# A minibinder for the Gemella 10 kDa chaperonin

The target is the 10 kDa chaperonin from Gemella.

Target sequence: MIKPLFDNVLLKKVEEEKATTSGIVLASKEETSNIAIVVALGDSCLLSKDNDGELSEGSKVVFSDNYKKVNFKNEEYYLVNEEEVLAVIED

Starting binder: SPVMAELERRLKAFAEENKGGKTKSEEFVLLKSFQRQNLGLVQAAVREDSALYKQQIGEAKQILRQ

All structures and effects described here come from computational prediction and may not reflect real binding.

## Acidic loops and the patch around target Leu46

The first step is K32R+K54L. Binder Lys32, on helix 2, forms salt bridges with target Asp7 and Glu82, while Lys54, on helix 3, pairs with target Asp50. The swaps are predicted to weaken binding greatly relative to the reference, the best design so far. No reliable pose emerges, so new contacts cannot be read. Leucine removes a charge and arginine reshapes one; either could be responsible.

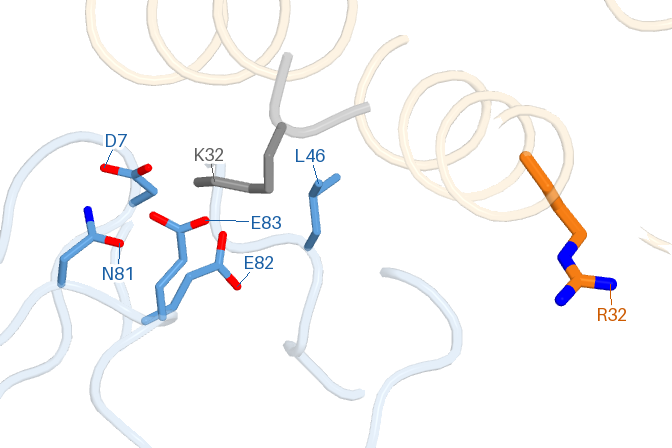
K32R overlaid on the earlier pose near target Asp7, Leu46, Glu82 and Glu83, with the old side chain gray, the new one orange and the target blue. Here and below, any dashes link polar atoms that lie close in one sampled model; the text counts only contacts that most of the models share.

Next is F28I+V46A. Binder Phe28 lies against target Leu46, Leu47, Glu82 and Glu83, and binder Val46 against target Asp43. The predicted interface is worse than that of the reference. Both smaller side chains only graze the target, and a new hydrogen bond from binder Lys24 to the target Asp52 backbone apparently cannot make up for the lost packing.

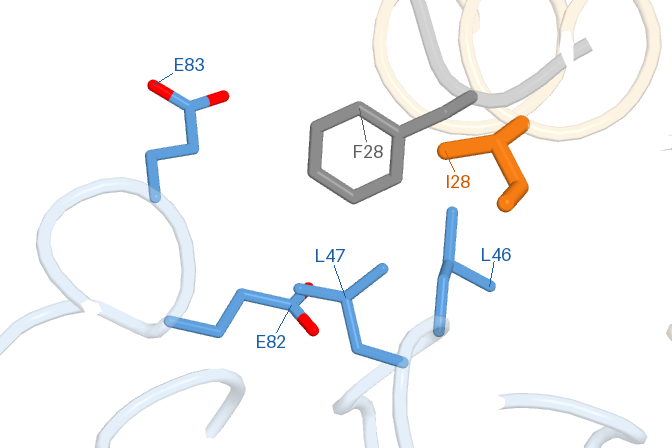
F28I with target Leu46, Leu47, Glu82 and Glu83.

L31F+K54Q changes binder Leu31, which touches target Leu46, and the lysine paired with target Asp50. This variant is expected to lose affinity. Phe31 keeps the leucine contact, while Gln54 hydrogen-bonds to target Asn51 and the Asp43 backbone. Neutral hydrogen bonds may be a poor trade for a salt bridge on this acidic loop, though the bulkier Phe31 could also contribute.

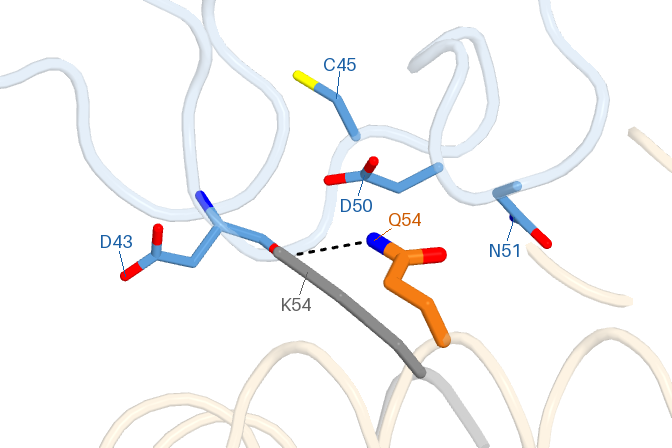
K54Q with target Asp43, Cys45, Asp50 and Asn51.

## Around target Asp43 and Phe6

V46I+S50E replaces two binder residues resting on target Asp43. According to the prediction, the variant binds about as well as the reference. Ile46 extends to target Ser44, but Glu50 puts a negative charge beside Asp43, and binder Ile57 loses target Leu46. Gains and costs may cancel, and the reference stays.

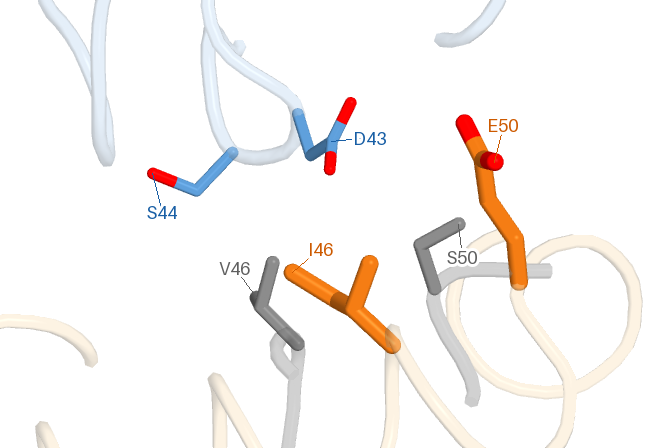
V46I and S50E with target Asp43 and Ser44.

In L39K+Q56L, neither original binder residue has a lasting contact with the target. The complex is likely about as tight as with the reference. Lys39 reaches target Phe6 without finding a charge partner, and Leu56 makes no stable contact. One extra touch seems to count for little, and neither swap is kept.

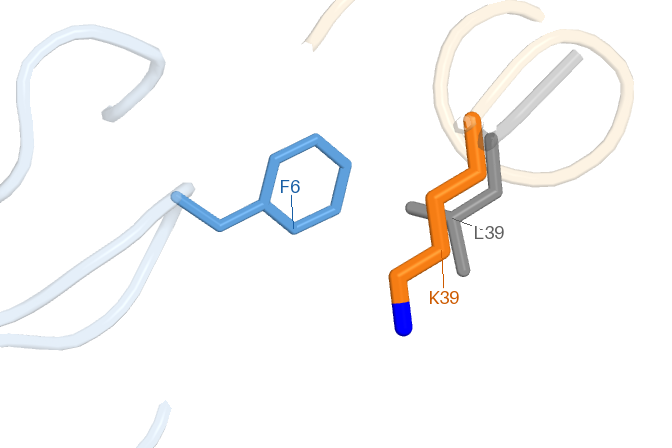
L39K with target Phe6.

Q35R+Q43R alters two glutamines on helix 2. Binder Gln35 hydrogen-bonds to the target Ser44 backbone and lies against target Leu46, while Gln43 rests on target Phe6. The pair is predicted to weaken binding. Arg43 stays on Phe6, and Arg35 keeps the hydrogen bond and adds salt bridges to target Asp7 and Glu82. However, binder Lys32 loses those same bridges and its hold on Leu46. The arginine probably displaces a well-placed lysine, a reminder that a new contact can cost an existing one.

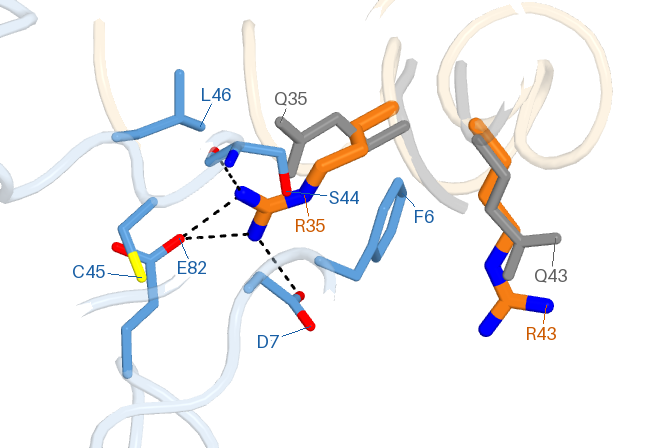
Q35R and Q43R with target Phe6, Asp7, Ser44, Leu46 and Glu82.

## Near target Glu83 and Ser44

R36K+S50A changes binder Arg36, paired with target Glu83, and binder Ser50, which touches target Asp43. The interface is likely better than that of the reference, and this design takes its place. Lys36 keeps the salt bridge, Ala50 keeps the contact, and binder Lys32 now also packs against target Glu82. Lysine may fit more easily here, and alanine favors helices, but this step cannot separate the two.

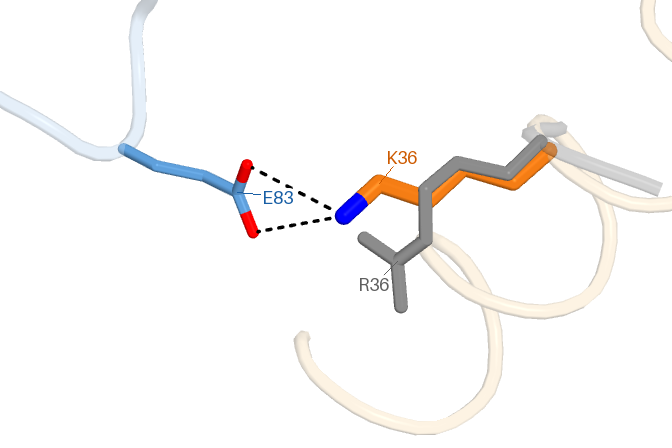
R36K with target Glu83.

Q43F+Y53I replaces the binder glutamine on target Phe6 and the tyrosine on target Ser44. The variant is expected to lose much of its affinity. Phe43 still meets Phe6, but Ile53 no longer holds the target, and binder Lys54 loses the reference's salt bridge to target Asp43 and contact with Asn51. Removing the large ring at 53 may unsettle helix 3, although Phe43 could share the blame.

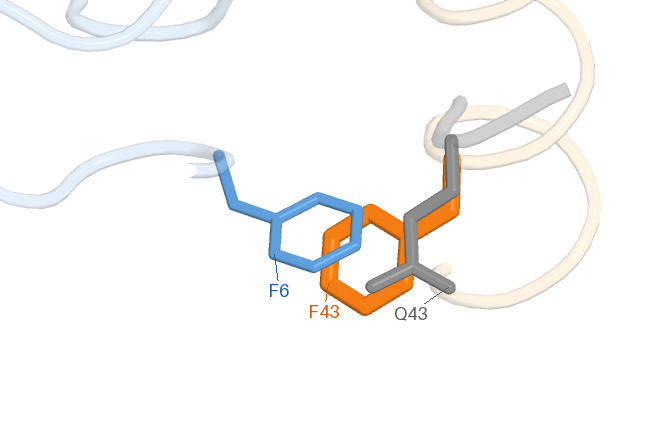
Q43F with target Phe6.

Q35T+K36T shortens the binder side chains that reach the target Ser44 backbone and Glu83. The prediction has this variant binding worse than the reference. Neither threonine maintains a contact, and binder Lys32 stops packing on target Glu82. Threonine is probably too short to bridge these gaps.

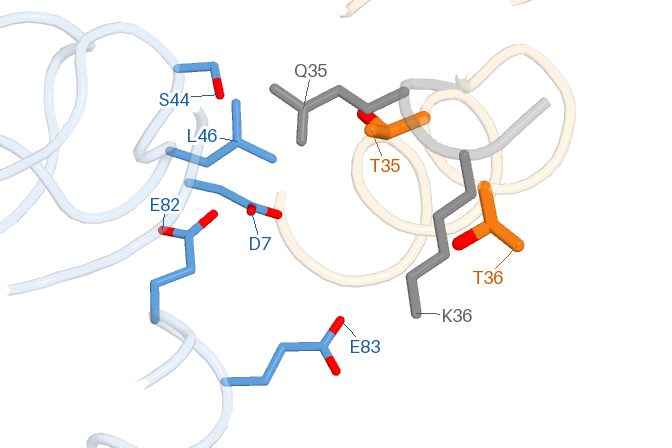
Q35T and K36T with target Asp7, Ser44, Leu46, Glu82 and Glu83.

K36R+L39V restores arginine in place of the lysine paired with target Glu83 and changes binder Leu39, which has no regular partner. The complex is likely looser than with the reference. Arg36 keeps the bridge and Val39 stays clear of the target, yet binder Leu31 loses target Leu46 and binder Arg65 loses target Asp52. This fits a preference for lysine at 36, though valine's poor helix propensity could also matter.

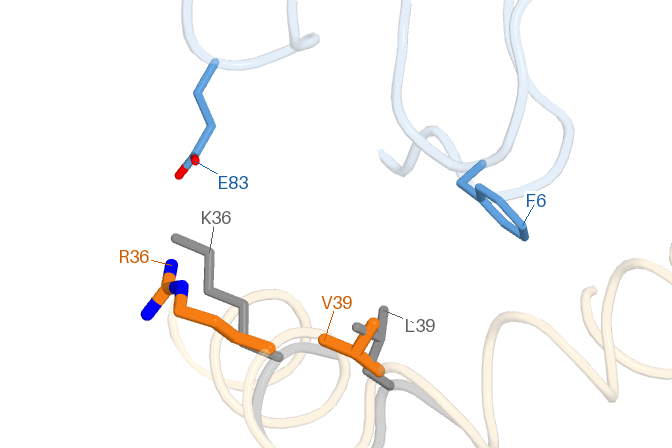
K36R and L39V with target Phe6 and Glu83.

## The target loop from Ser44 to Glu54

Q35L+R65N changes the binder glutamine bonded to the target Ser44 backbone and the arginine paired with target Asp52. The swaps are predicted to weaken binding sharply. Leu35 touches target Leu46 but cannot form the hydrogen bond, and Asn65 has no stable partner. Binder Leu31 also loses Leu46, and Lys54 its bridge to target Asp43. Losing polar links on both helices may let the binder shift.

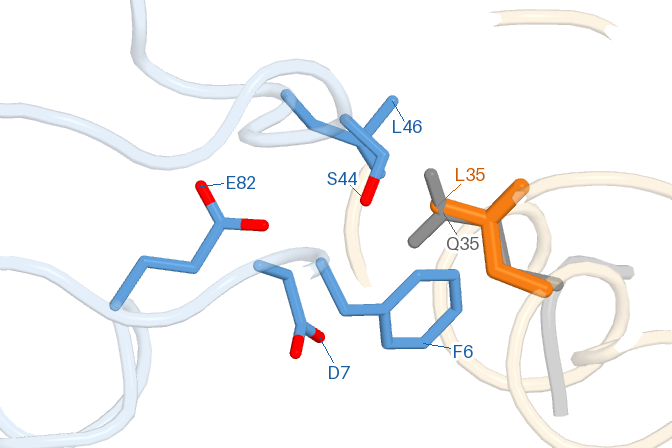
Q35L with target Phe6, Asp7, Ser44, Leu46 and Glu82.

In K24N+Q43L, binder Lys24 starts out just brushing target Glu54, and Gln43 rests on target Phe6. The predicted interface is far worse than that of the reference. The variant has no dependable pose, so contacts offer no explanation. Both hydrophobic swaps at 43 occur in sharply poorer designs, though neither is tested alone.

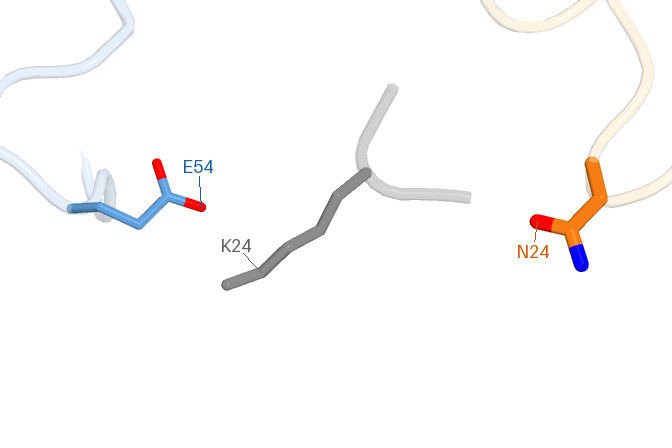
K24N overlaid on the earlier pose, with target Glu54.

Q43E+K61R again changes the binder glutamine on target Phe6, along with Lys61, which hydrogen-bonds to the target Asn51 backbone. The variant is expected to gain affinity and becomes the reference. Glu43 stays on Phe6. Arg61 bonds to the backbones of both target Leu46 and Asn51 and lies against Asp52. Its guanidinium group can donate several hydrogen bonds and plausibly ties down the loop, though Glu43 may help too.

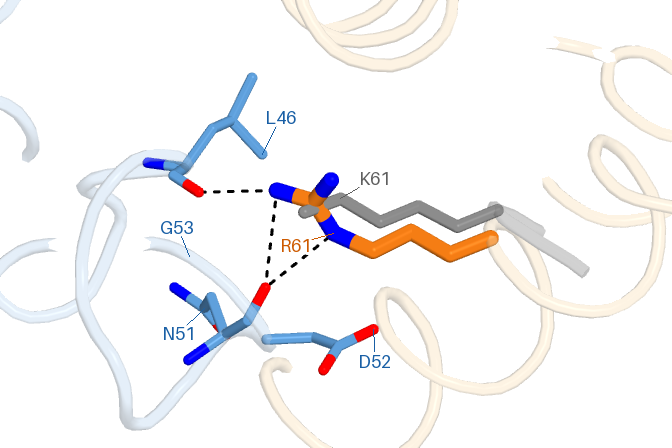
K61R with target Leu46, Asn51, Asp52 and Gly53.

K24S+R65H replaces two binder residues near target Asp52: Lys24 grazes it and Arg65 forms a salt bridge. According to the prediction, binding is much the same, and the reference stays. Neither new residue keeps a contact. The bridge thus seems dispensable, at least with Arg61 present, which points toward Leu35 as the likelier cost in Q35L+R65N.

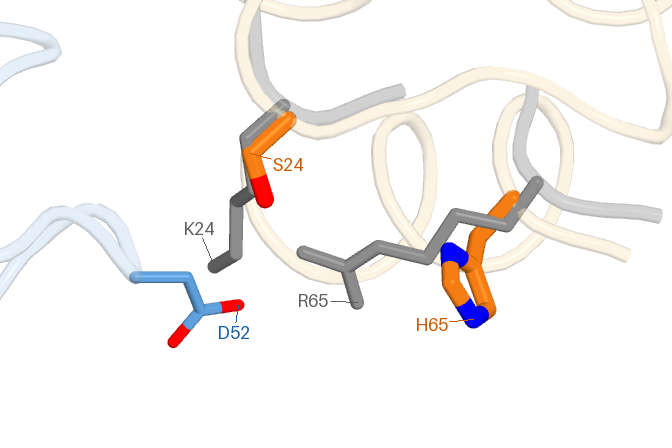
R65H and K24S with target Asp52.

L31V+R61P changes binder Leu31, on target Leu46, and the arginine holding the loop backbone. The complex is likely far looser than with the reference. Val31 still touches Leu46, but Pro61 loses its hold on the target, and binder Arg65 parts from target Asp52. Proline cannot donate the hydrogen bonds and probably distorts helix 3, making it the stronger suspect.

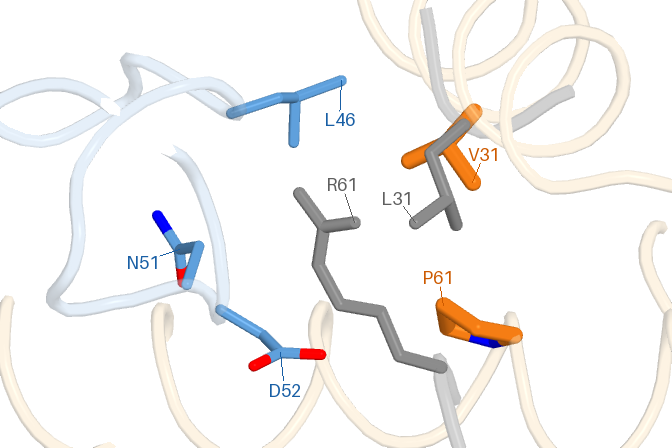
R61P and L31V with target Leu46, Asn51 and Asp52.

## Beside the contact surface

S33A+Q56F changes one residue on each of binder helices 2 and 3, neither in regular contact with the target. The pair is predicted to strengthen binding and is kept. The new residues also stay off the target, while binder Ile57 gains target Asn51 and Phe28 loses target Glu83. These contacts do not readily explain the gain; a more stable binder fold is one possibility.

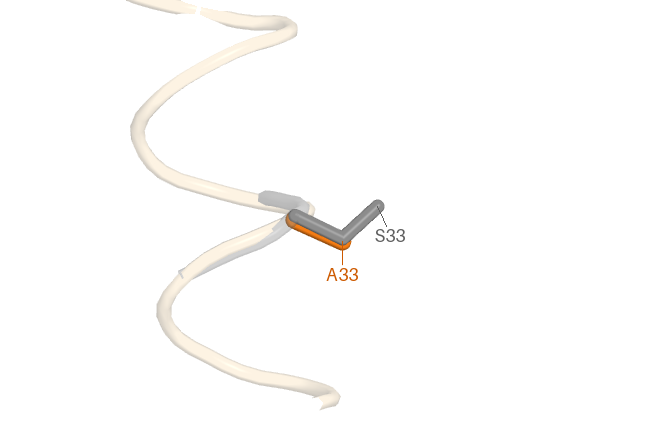
S33A, with no target residue close enough to draw.

## What this target wants from a binder

The best design carries S33A+R36K+Q43E+S50A+Q56F+K61R. It has a confidently modelled interface and is predicted to bind far better than the starting binder.

Final binder: SPVMAELERRLKAFAEENKGGKTKSEEFVLLKAFQKQNLGLVEAAVREDAALYKQFIGEARQILRQ

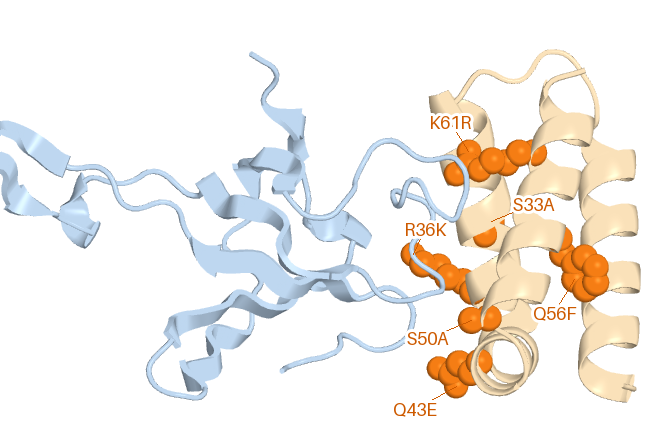
The final complex, with the target pale blue, the binder pale orange and the changed side chains as orange spheres.

The predictions favor a hydrophobic center flanked by positive charges. Binder Phe28, Leu31 and Ile57 gather around target Leu46, and Tyr53 covers target Ser44. Binder Lys32 pairs with target Asp7 and Glu82, Lys36 with Glu83, and Lys54 with Asp43 and Asp50. Binder Lys24 and Arg65 both reach target Asp52 but appear replaceable.

The target's loop backbone calls for long hydrogen-bond donors: binder Gln35 for Ser44, and Arg61 for Leu46 and Asn51. The best design also places glutamate at binder position 43, against target Phe6, and alanine at 50, against target Asp43.

The predictions argue against shrinking the aromatics at binder positions 28 and 53, neutralizing Lys54, shortening Gln35 or crowding Lys32 with an arginine at 35. Hydrophobic residues at 43 and proline at 61 also accompany poor results. Since every step pairs two swaps, these preferences for single positions remain inferences.